# Designing a minibinder around a leucine on a target helix

A leucine near the end of a target helix sits at the middle of this site, with nonpolar neighbors around it and charged residues at the rim. The target is a dinitrogenase iron-molybdenum cofactor biosynthesis domain-containing protein from a Desulfurococcaceae archaeon.

Target sequence: MFKLNCLHKPKLLEVRELLRIVFPVNEFRGLQSLIDGEFKNARYLVLVELLEDGSVGELSYVEVEDYESPASLVRRKNGGIVICDSIDDFSRAYLLVLGVEVIQGFRGTVKEGLEKYLKGELTPPYPETLQEDGV

Starting 94-residue minibinder: SRKLVFRFGGEDLVSEENSDDSRSFSLEGITVTVPKSIIEEPDFEDKLSSKFNEKAKELGLSPDDKFDKAFIFLRVLAELGGDEKSFAAILRSR

Backbone model:
Amino acid sequence: MFKLNCLHKPKLLEVRELLRIVFPVNEFRGLQSLIDGEFKNARYLVLVELLEDGSVGELSYVEVEDYESPASLVRRKNGGIVICDSIDDFSRAYLLVLGVEVIQGFRGTVKEGLEKYLKGELTPPYPETLQEDGV
Amino acid sequence: SRKLVFRFGGEDLVSEENSDDSRSFSLEGITVTVPKSIIEEPDFEDKLSSKFNEKAKELGLSPDDKFDKAFIFLRVLAELGGDEKSFAAILRSR
Repeated sequence: MFKLNCLHKPKLLEVRELLRIVFPVNEFRGLQSLIDGEFKNARYLVLVELLEDGSVGELSYVEVEDYESPASLVRRKNGGIVICDSIDDFSRAYLLVLGVEVIQGFRGTVKEGLEKYLKGELTPPYPETLQEDGV
Repeated sequence: SRKLVFRFGGEDLVSEENSDDSRSFSLEGITVTVPKSIIEEPDFEDKLSSKFNEKAKELGLSPDDKFDKAFIFLRVLAELGGDEKSFAAILRSR
């Protein structure tokens, strides 16, 4: 970790935010927030940062406003992965265009989803196969 | 760069980063490349959504048909990305 007074002396490999994981929820309760329902109807997005060293960084949240879709908000908050229960085809396609990975079919708390993700226990996130990963 | 795959009822739309400045989308051997600057415009989502139904009508395709969805989506990307050659190739492949 660099010191503040060394902010303009970046090491070639600094530990920075690697990834922001997004969880759509209807009520914000921190790590106990429940992932359940359609992505497009989310009231909040819970944002969890992963650092380059694999550790969990900041947890925050943002409210989904009436004038902005949840997918647009994911873009604006630099989300890299969405972990959700159900998602409409258009939102999923738009996130694909943005280069955002979507893991669907998960119901549970943010804590549970985060833990499963970190352990590599979230199974193929789609009914579609991912055999196109360049095996 | 990581491949992201979205299956439209039997069609695989593959999305992957082409370069630091663009993203490529492939369907059945047809590839459309879209500049990231266009994808990152605030109104891109709205353009994509509004063009989807318009393009379906224009092509005589059903936006509810699984097979047709993938082709409509790719053609909208070609139009919004300004790739007239890829768009023309997609039209000819019909």

All structures and binding effects here are computed estimates that await experimental confirmation.

The leucine is target Leu96. The binder's strands cover it, while its helices meet target Phe90, Tyr94 and Val97. Each trial makes one binder substitution in the working design, the best so far.

## The strands beside target Leu96

Trial 1 makes L4F. Binder Leu4, in the first strand, rests against target Leu96, Gly99, Val100 and Glu101. The substitution is predicted to be very harmful to binding. No reliable pose emerges, perhaps because a rigid ring is too bulky here.

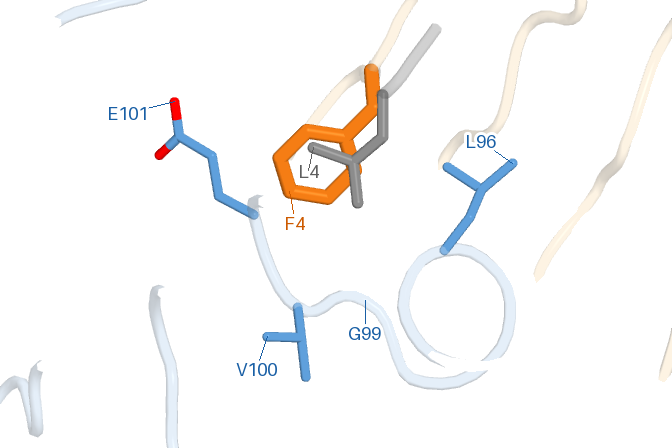
L4F near target Leu96, Gly99, Val100 and Glu101, with the old side chain gray, the new one orange and target residues blue. Dashes in these pictures mark polar contacts in a single prediction; the discussion ignores those that don't recur across predictions.

Trial 2 makes S15V in the second strand, where binder Ser15 touches target Leu96 and hydrogen-bonds to its backbone. In the model, this variant engages the target far less strongly than the working design. Its placement is uncertain, and valine's lack of a hydroxyl for that bond is a likely cause.

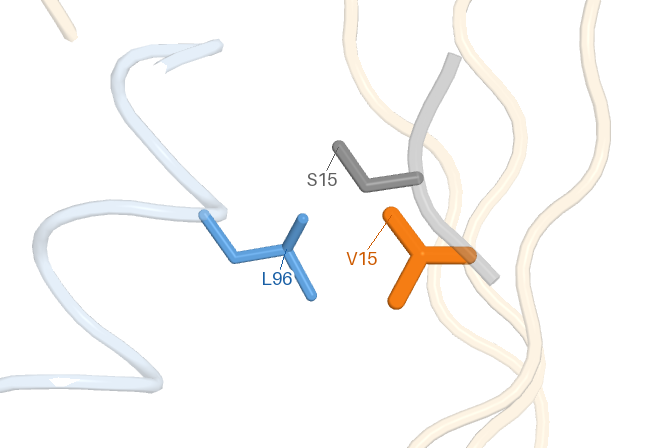
S15V beside target Leu96.

Trial 3 makes V5I at a first-strand position with no persistent target contact. It appears detrimental to predicted binding. The variant has no dependable pose, and the contacts do not explain why.

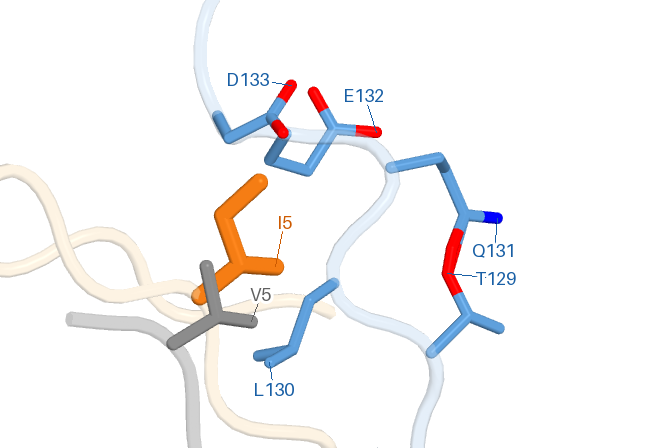
V5I laid onto the earlier pose, with target Thr129 through Asp133.

## The helices and sheet along the target helix

Trial 4 makes E45D in the second helix. Binder Glu45 hydrogen-bonds to target Ser69 and lies against Phe90 and Tyr94. This binder is predicted to bind far more weakly than the working design. No convincing pose forms; aspartate keeps the charge but, one carbon shorter, may not reach Ser69.

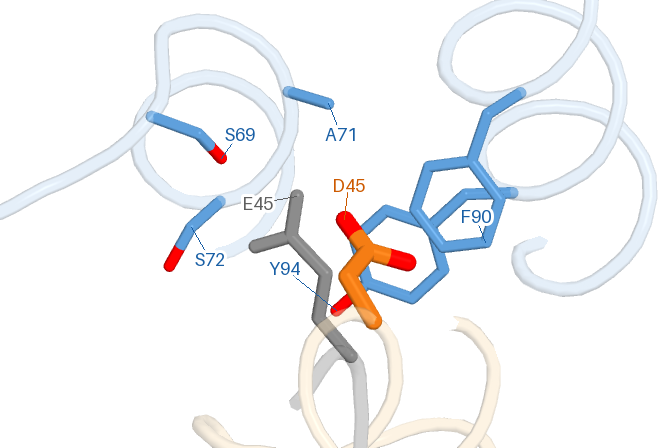
E45D laid onto the earlier pose, with target Ser69, Phe90 and Tyr94.

Trial 5 makes F6I. Binder Phe6, in the first strand, covers target Arg92, Ala93 and Leu96. The substitution is predicted to be detrimental to binding. The pose becomes unreliable, possibly because isoleucine is shorter and branches close to the backbone.

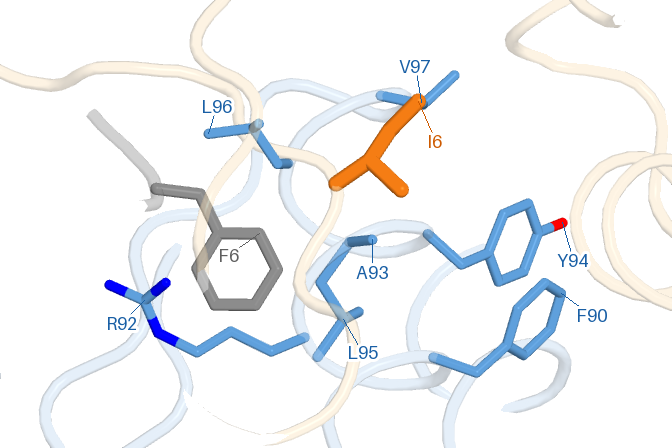
F6I laid onto the earlier pose, with target Arg92, Ala93 and Leu96.

Trial 6 makes F73L in the third helix, where binder Phe73 meets target Ala93 and Val97. The variant probably binds about equally well, by computation. The pose shifts, Leu73 has no lasting target contact, and binder Leu4 leaves target Gly99, Val100 and Glu101. These losses do not explain the even result, and Phe73 stays.

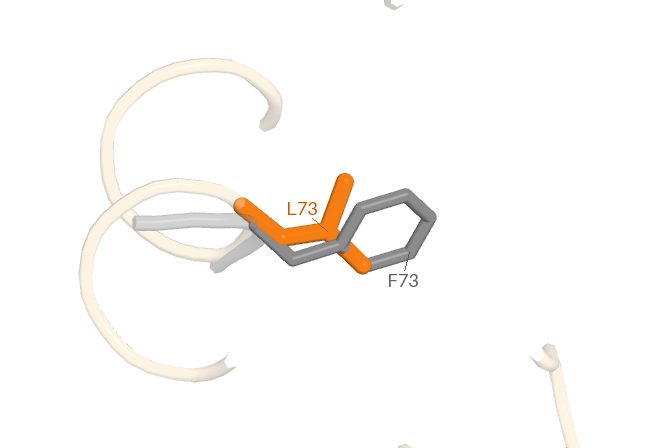
F73L, with the old binder laid onto the new pose.

Trial 7 makes F6M, again replacing the ring over target Arg92, Ala93 and Leu96. For predicted binding, it is highly beneficial and joins the working design. Binder Met6 keeps Arg92 and Ala93 and exchanges Leu96 for Asp89. A long, flexible, unbranched chain may follow the helix surface better than either phenylalanine or isoleucine.

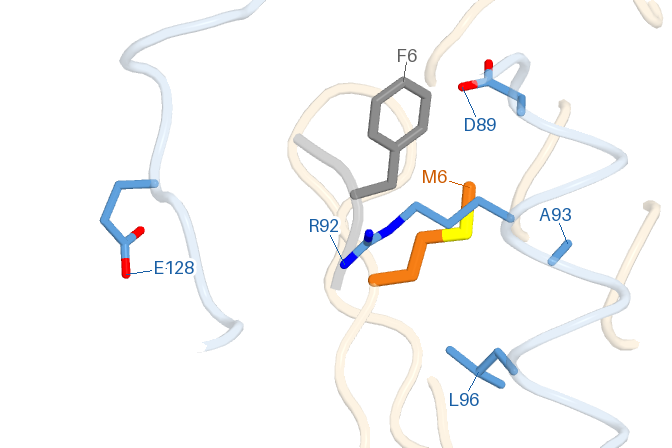
F6M among target Asp89, Arg92, Ala93 and Leu96.

Trial 8 makes F25M in the third strand, where binder Phe25 now touches target Leu96 and Val97. The variant is expected to engage the target about as strongly as the working design, which keeps Phe25. Methionine retains both partners, suggesting that the ring is dispensable. Binder Leu4 and Met6 gain contact with Leu96 and Arg23 hydrogen-bonds to the Val97 backbone, while binder Leu48 loses target Tyr94.

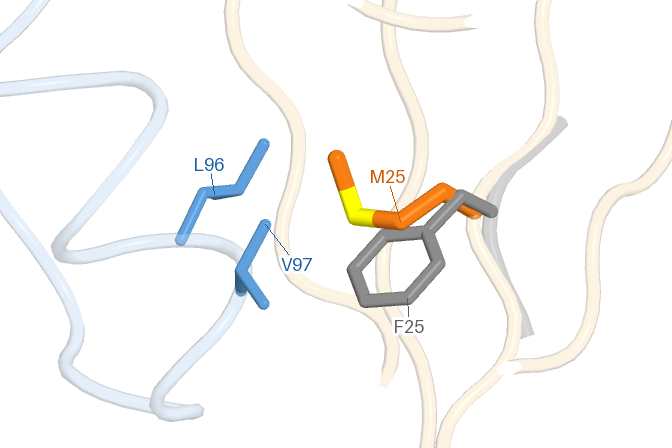
F25M beside target Leu96 and Val97.

## The first two strands and the target's tail

Trial 9 makes L13R. Binder Leu13, in the second strand, leans on target Leu96. The substitution appears severely detrimental in the prediction. No trustworthy pose remains, plausibly because a long, charged side chain suits this nonpolar contact poorly.

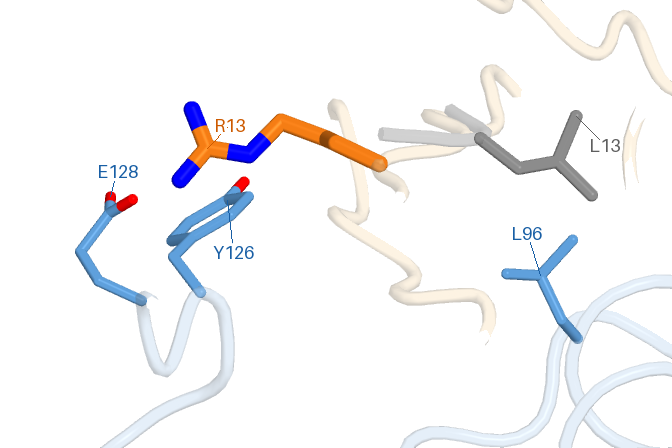
L13R laid onto the earlier pose, with target Leu96, Tyr126 and Glu128.

Trial 10 makes R7L in the first strand. In the working design, binder Arg7 forms a salt bridge with Glu132 in the target's acidic tail. This binder is computed to bind far more weakly. It adopts a different pose, with Leu7 making no sustained target contact. The positive charge may help orient the binder.

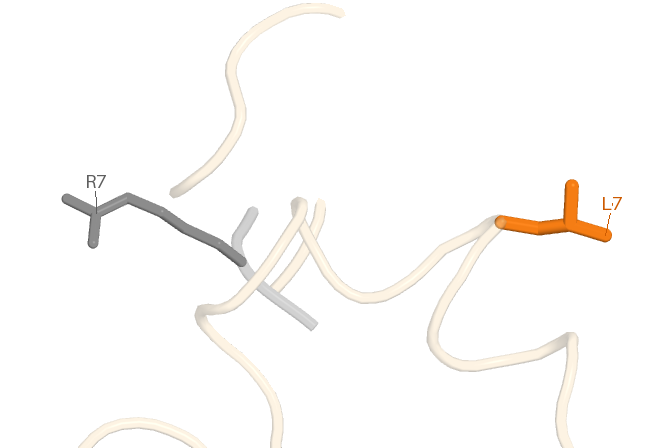
R7L, with the old binder laid onto the new pose.

Trial 11 makes L13I, another substitution for the binder leucine against target Leu96. It is predicted to be detrimental to binding. Ile13 only grazes Leu96, binder Ser15 loses its backbone hydrogen bond, and Met6 leaves target Asp89, although binder Leu4 and Met6 pick up Leu96. Together with L13R, this suggests that leucine's shape matters as well as its hydrophobicity.

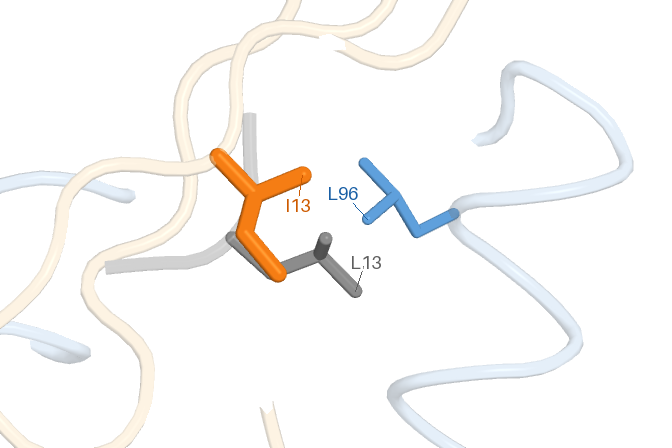
L13I beside target Leu96.

## The first two helices and the patch around target Val97

Trial 12 makes F44N in the second helix, where binder Phe44 sits against target Val97. By computation, the variant probably binds much worse. Asn44 just brushes target Tyr94, and binder Glu45 and Leu48 lose target Phe90 while Phe52 gains it. A small polar amide is probably a poor cover for this nonpolar patch.

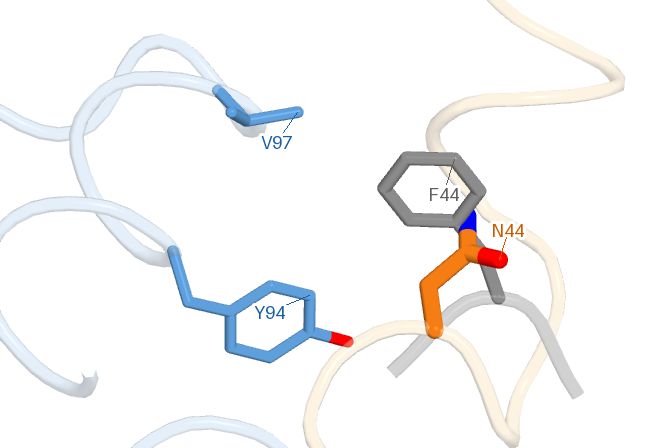
F44N near target Tyr94 and Val97.

Trial 13 makes K36H in the first helix, where binder Lys36 has no regular target partner. The substitution is very harmful to predicted binding. His36 also lacks a partner, yet the pose is different. The contacts offer no explanation.

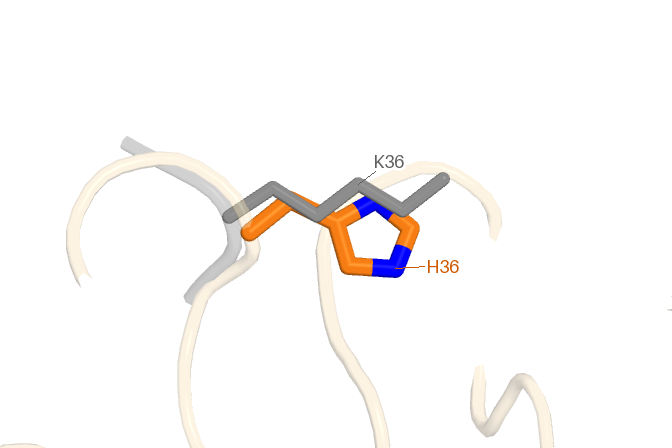
K36H, with the old binder laid onto the new pose.

Trial 14 makes F25I, revisiting the binder ring against target Leu96 and Val97. The variant is predicted to engage the target more strongly and becomes the working design. Ile25 touches only Val97, and the pose shifts. Binder Leu4 and Met6 gain Leu96 and Phe8 gains target Asp89, while Met6 loses Asp89, Phe44 loses Val97 and Glu45 loses Phe90. Isoleucine is more compact than phenylalanine or methionine and favors strands, so it may let the sheet settle better.

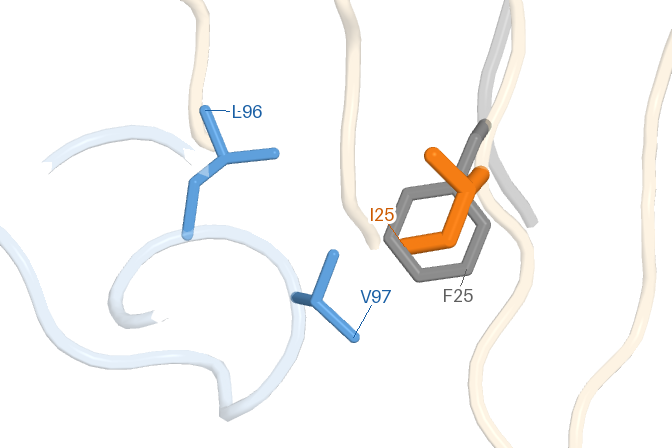
F25I beside target Leu96 and Val97.

## The rim and outer positions

Trial 15 makes F8W in the first strand, where binder Phe8 now contacts target Asp89 and Ala93. It appears beneficial to modelled binding and is carried forward. Trp8 keeps both contacts and hydrogen-bonds to Asp89, which probably explains the gain, since its indole offers a donor that phenylalanine lacks. Binder Met6 trades Leu96 for Asp89, Phe44 loses target Tyr94, and Lys69 gives up its salt bridge with Asp89.

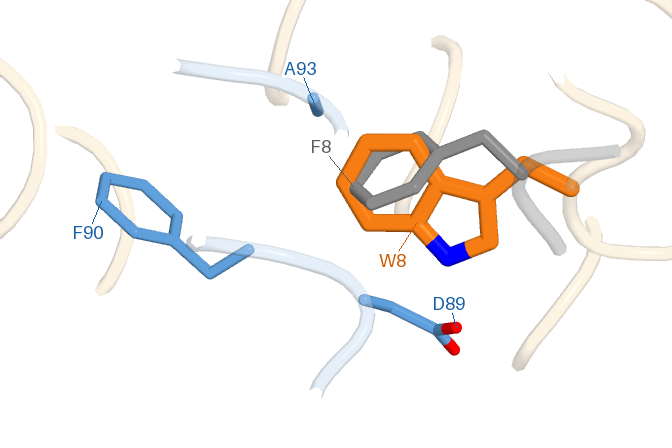
F8W with target Asp89, Phe90 and Ala93.

Trial 16 makes E41D in a loop, where binder Glu41 lightly touches target Arg75. This binder is expected to bind far more weakly than the working design. The pose is different, and Asp41 has no steady partner. Shorter reach may matter, but so faint a contact hardly explains so large an effect.

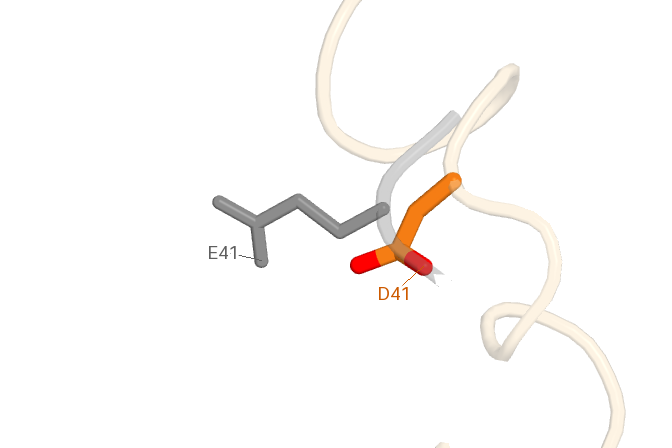
E41D, with the old binder laid onto the new pose.

Trial 17 makes E17L in the second strand, where binder Glu17 makes no consistent target contact. It is predicted to be neutral for binding and is not kept. Leu17 likewise finds no steady partner, which may explain the tolerance, although binder Phe44 regains target Tyr94 and Val97.

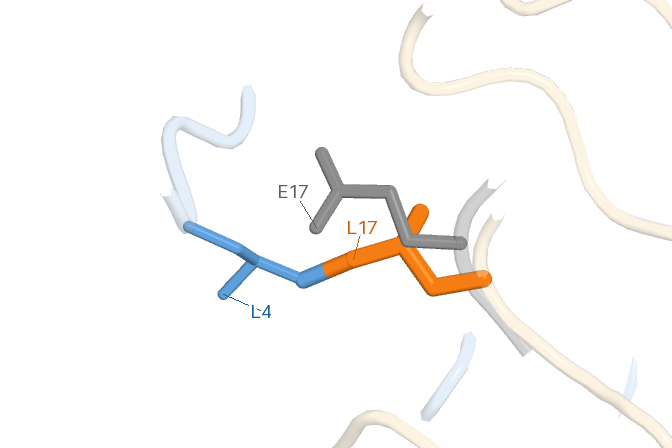
E17L near the target's Leu4.

Trial 18 makes L91I in the fourth helix, where binder Leu91 has no stable target contact. The model suggests that the variant probably binds about equally well, and Leu91 stays. Ile91 also remains off the interface, so this conservative exchange likely changes little.

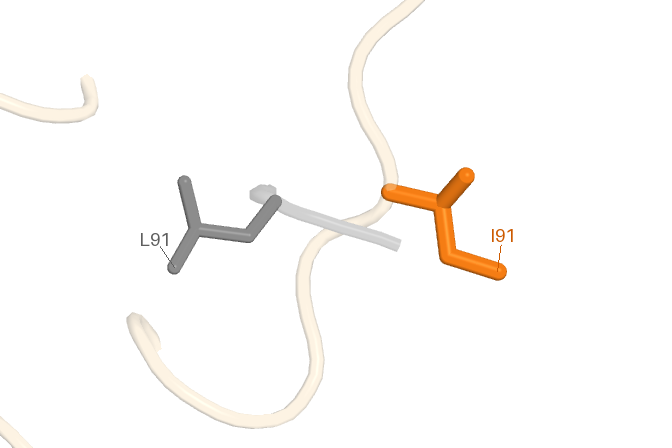
Close-up of L91I.

## What the target wants from a binder

The best design comes from trial 15 and carries F6M, F8W and F25I. It is predicted to bind far better than the starting design, with a confidently modelled interface.

Final sequence: SRKLVMRWGGEDLVSEENSDDSRSISLEGITVTVPKSIIEEPDFEDKLSSKFNEKAKELGLSPDDKFDKAFIFLRVLAELGGDEKSFAAILRSR

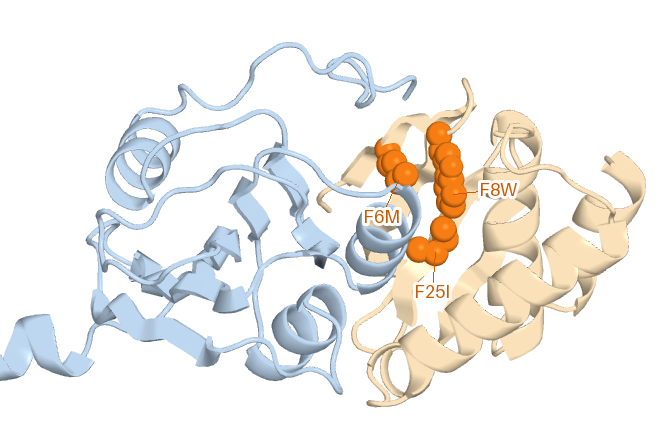
The final complex, with the target pale blue, the binder pale orange and side chains that differ from the start as orange spheres.

The predictions favor closely fitted nonpolar side chains around target Leu96 and Val97: leucine at binder positions 4 and 13, and compact isoleucine at 25. Along the same target helix, they favor flexible methionine at 6 and tryptophan at 8, which combines packing with a hydrogen bond to Asp89. Binder Leu48, Phe52, Phe73 and Leu77 extend the nonpolar cover over target Phe90 and Val97, though of these only Phe73 is tested, and it tolerates leucine.

The favored polar anchors are binder Ser15, bonded to the target Leu96 backbone, and Glu45, long enough to reach target Ser69. Binder Arg2 pairs with target Glu101 but is untested.

The predictions argue against a ring at binder position 4, isoleucine at 6 or 13, arginine at 13, valine at 15, asparagine at 44 and shortened acids at 41 or 45. They also favor keeping Val5, Arg7, Lys36 and Phe44, even though none is among the final design's main contacts.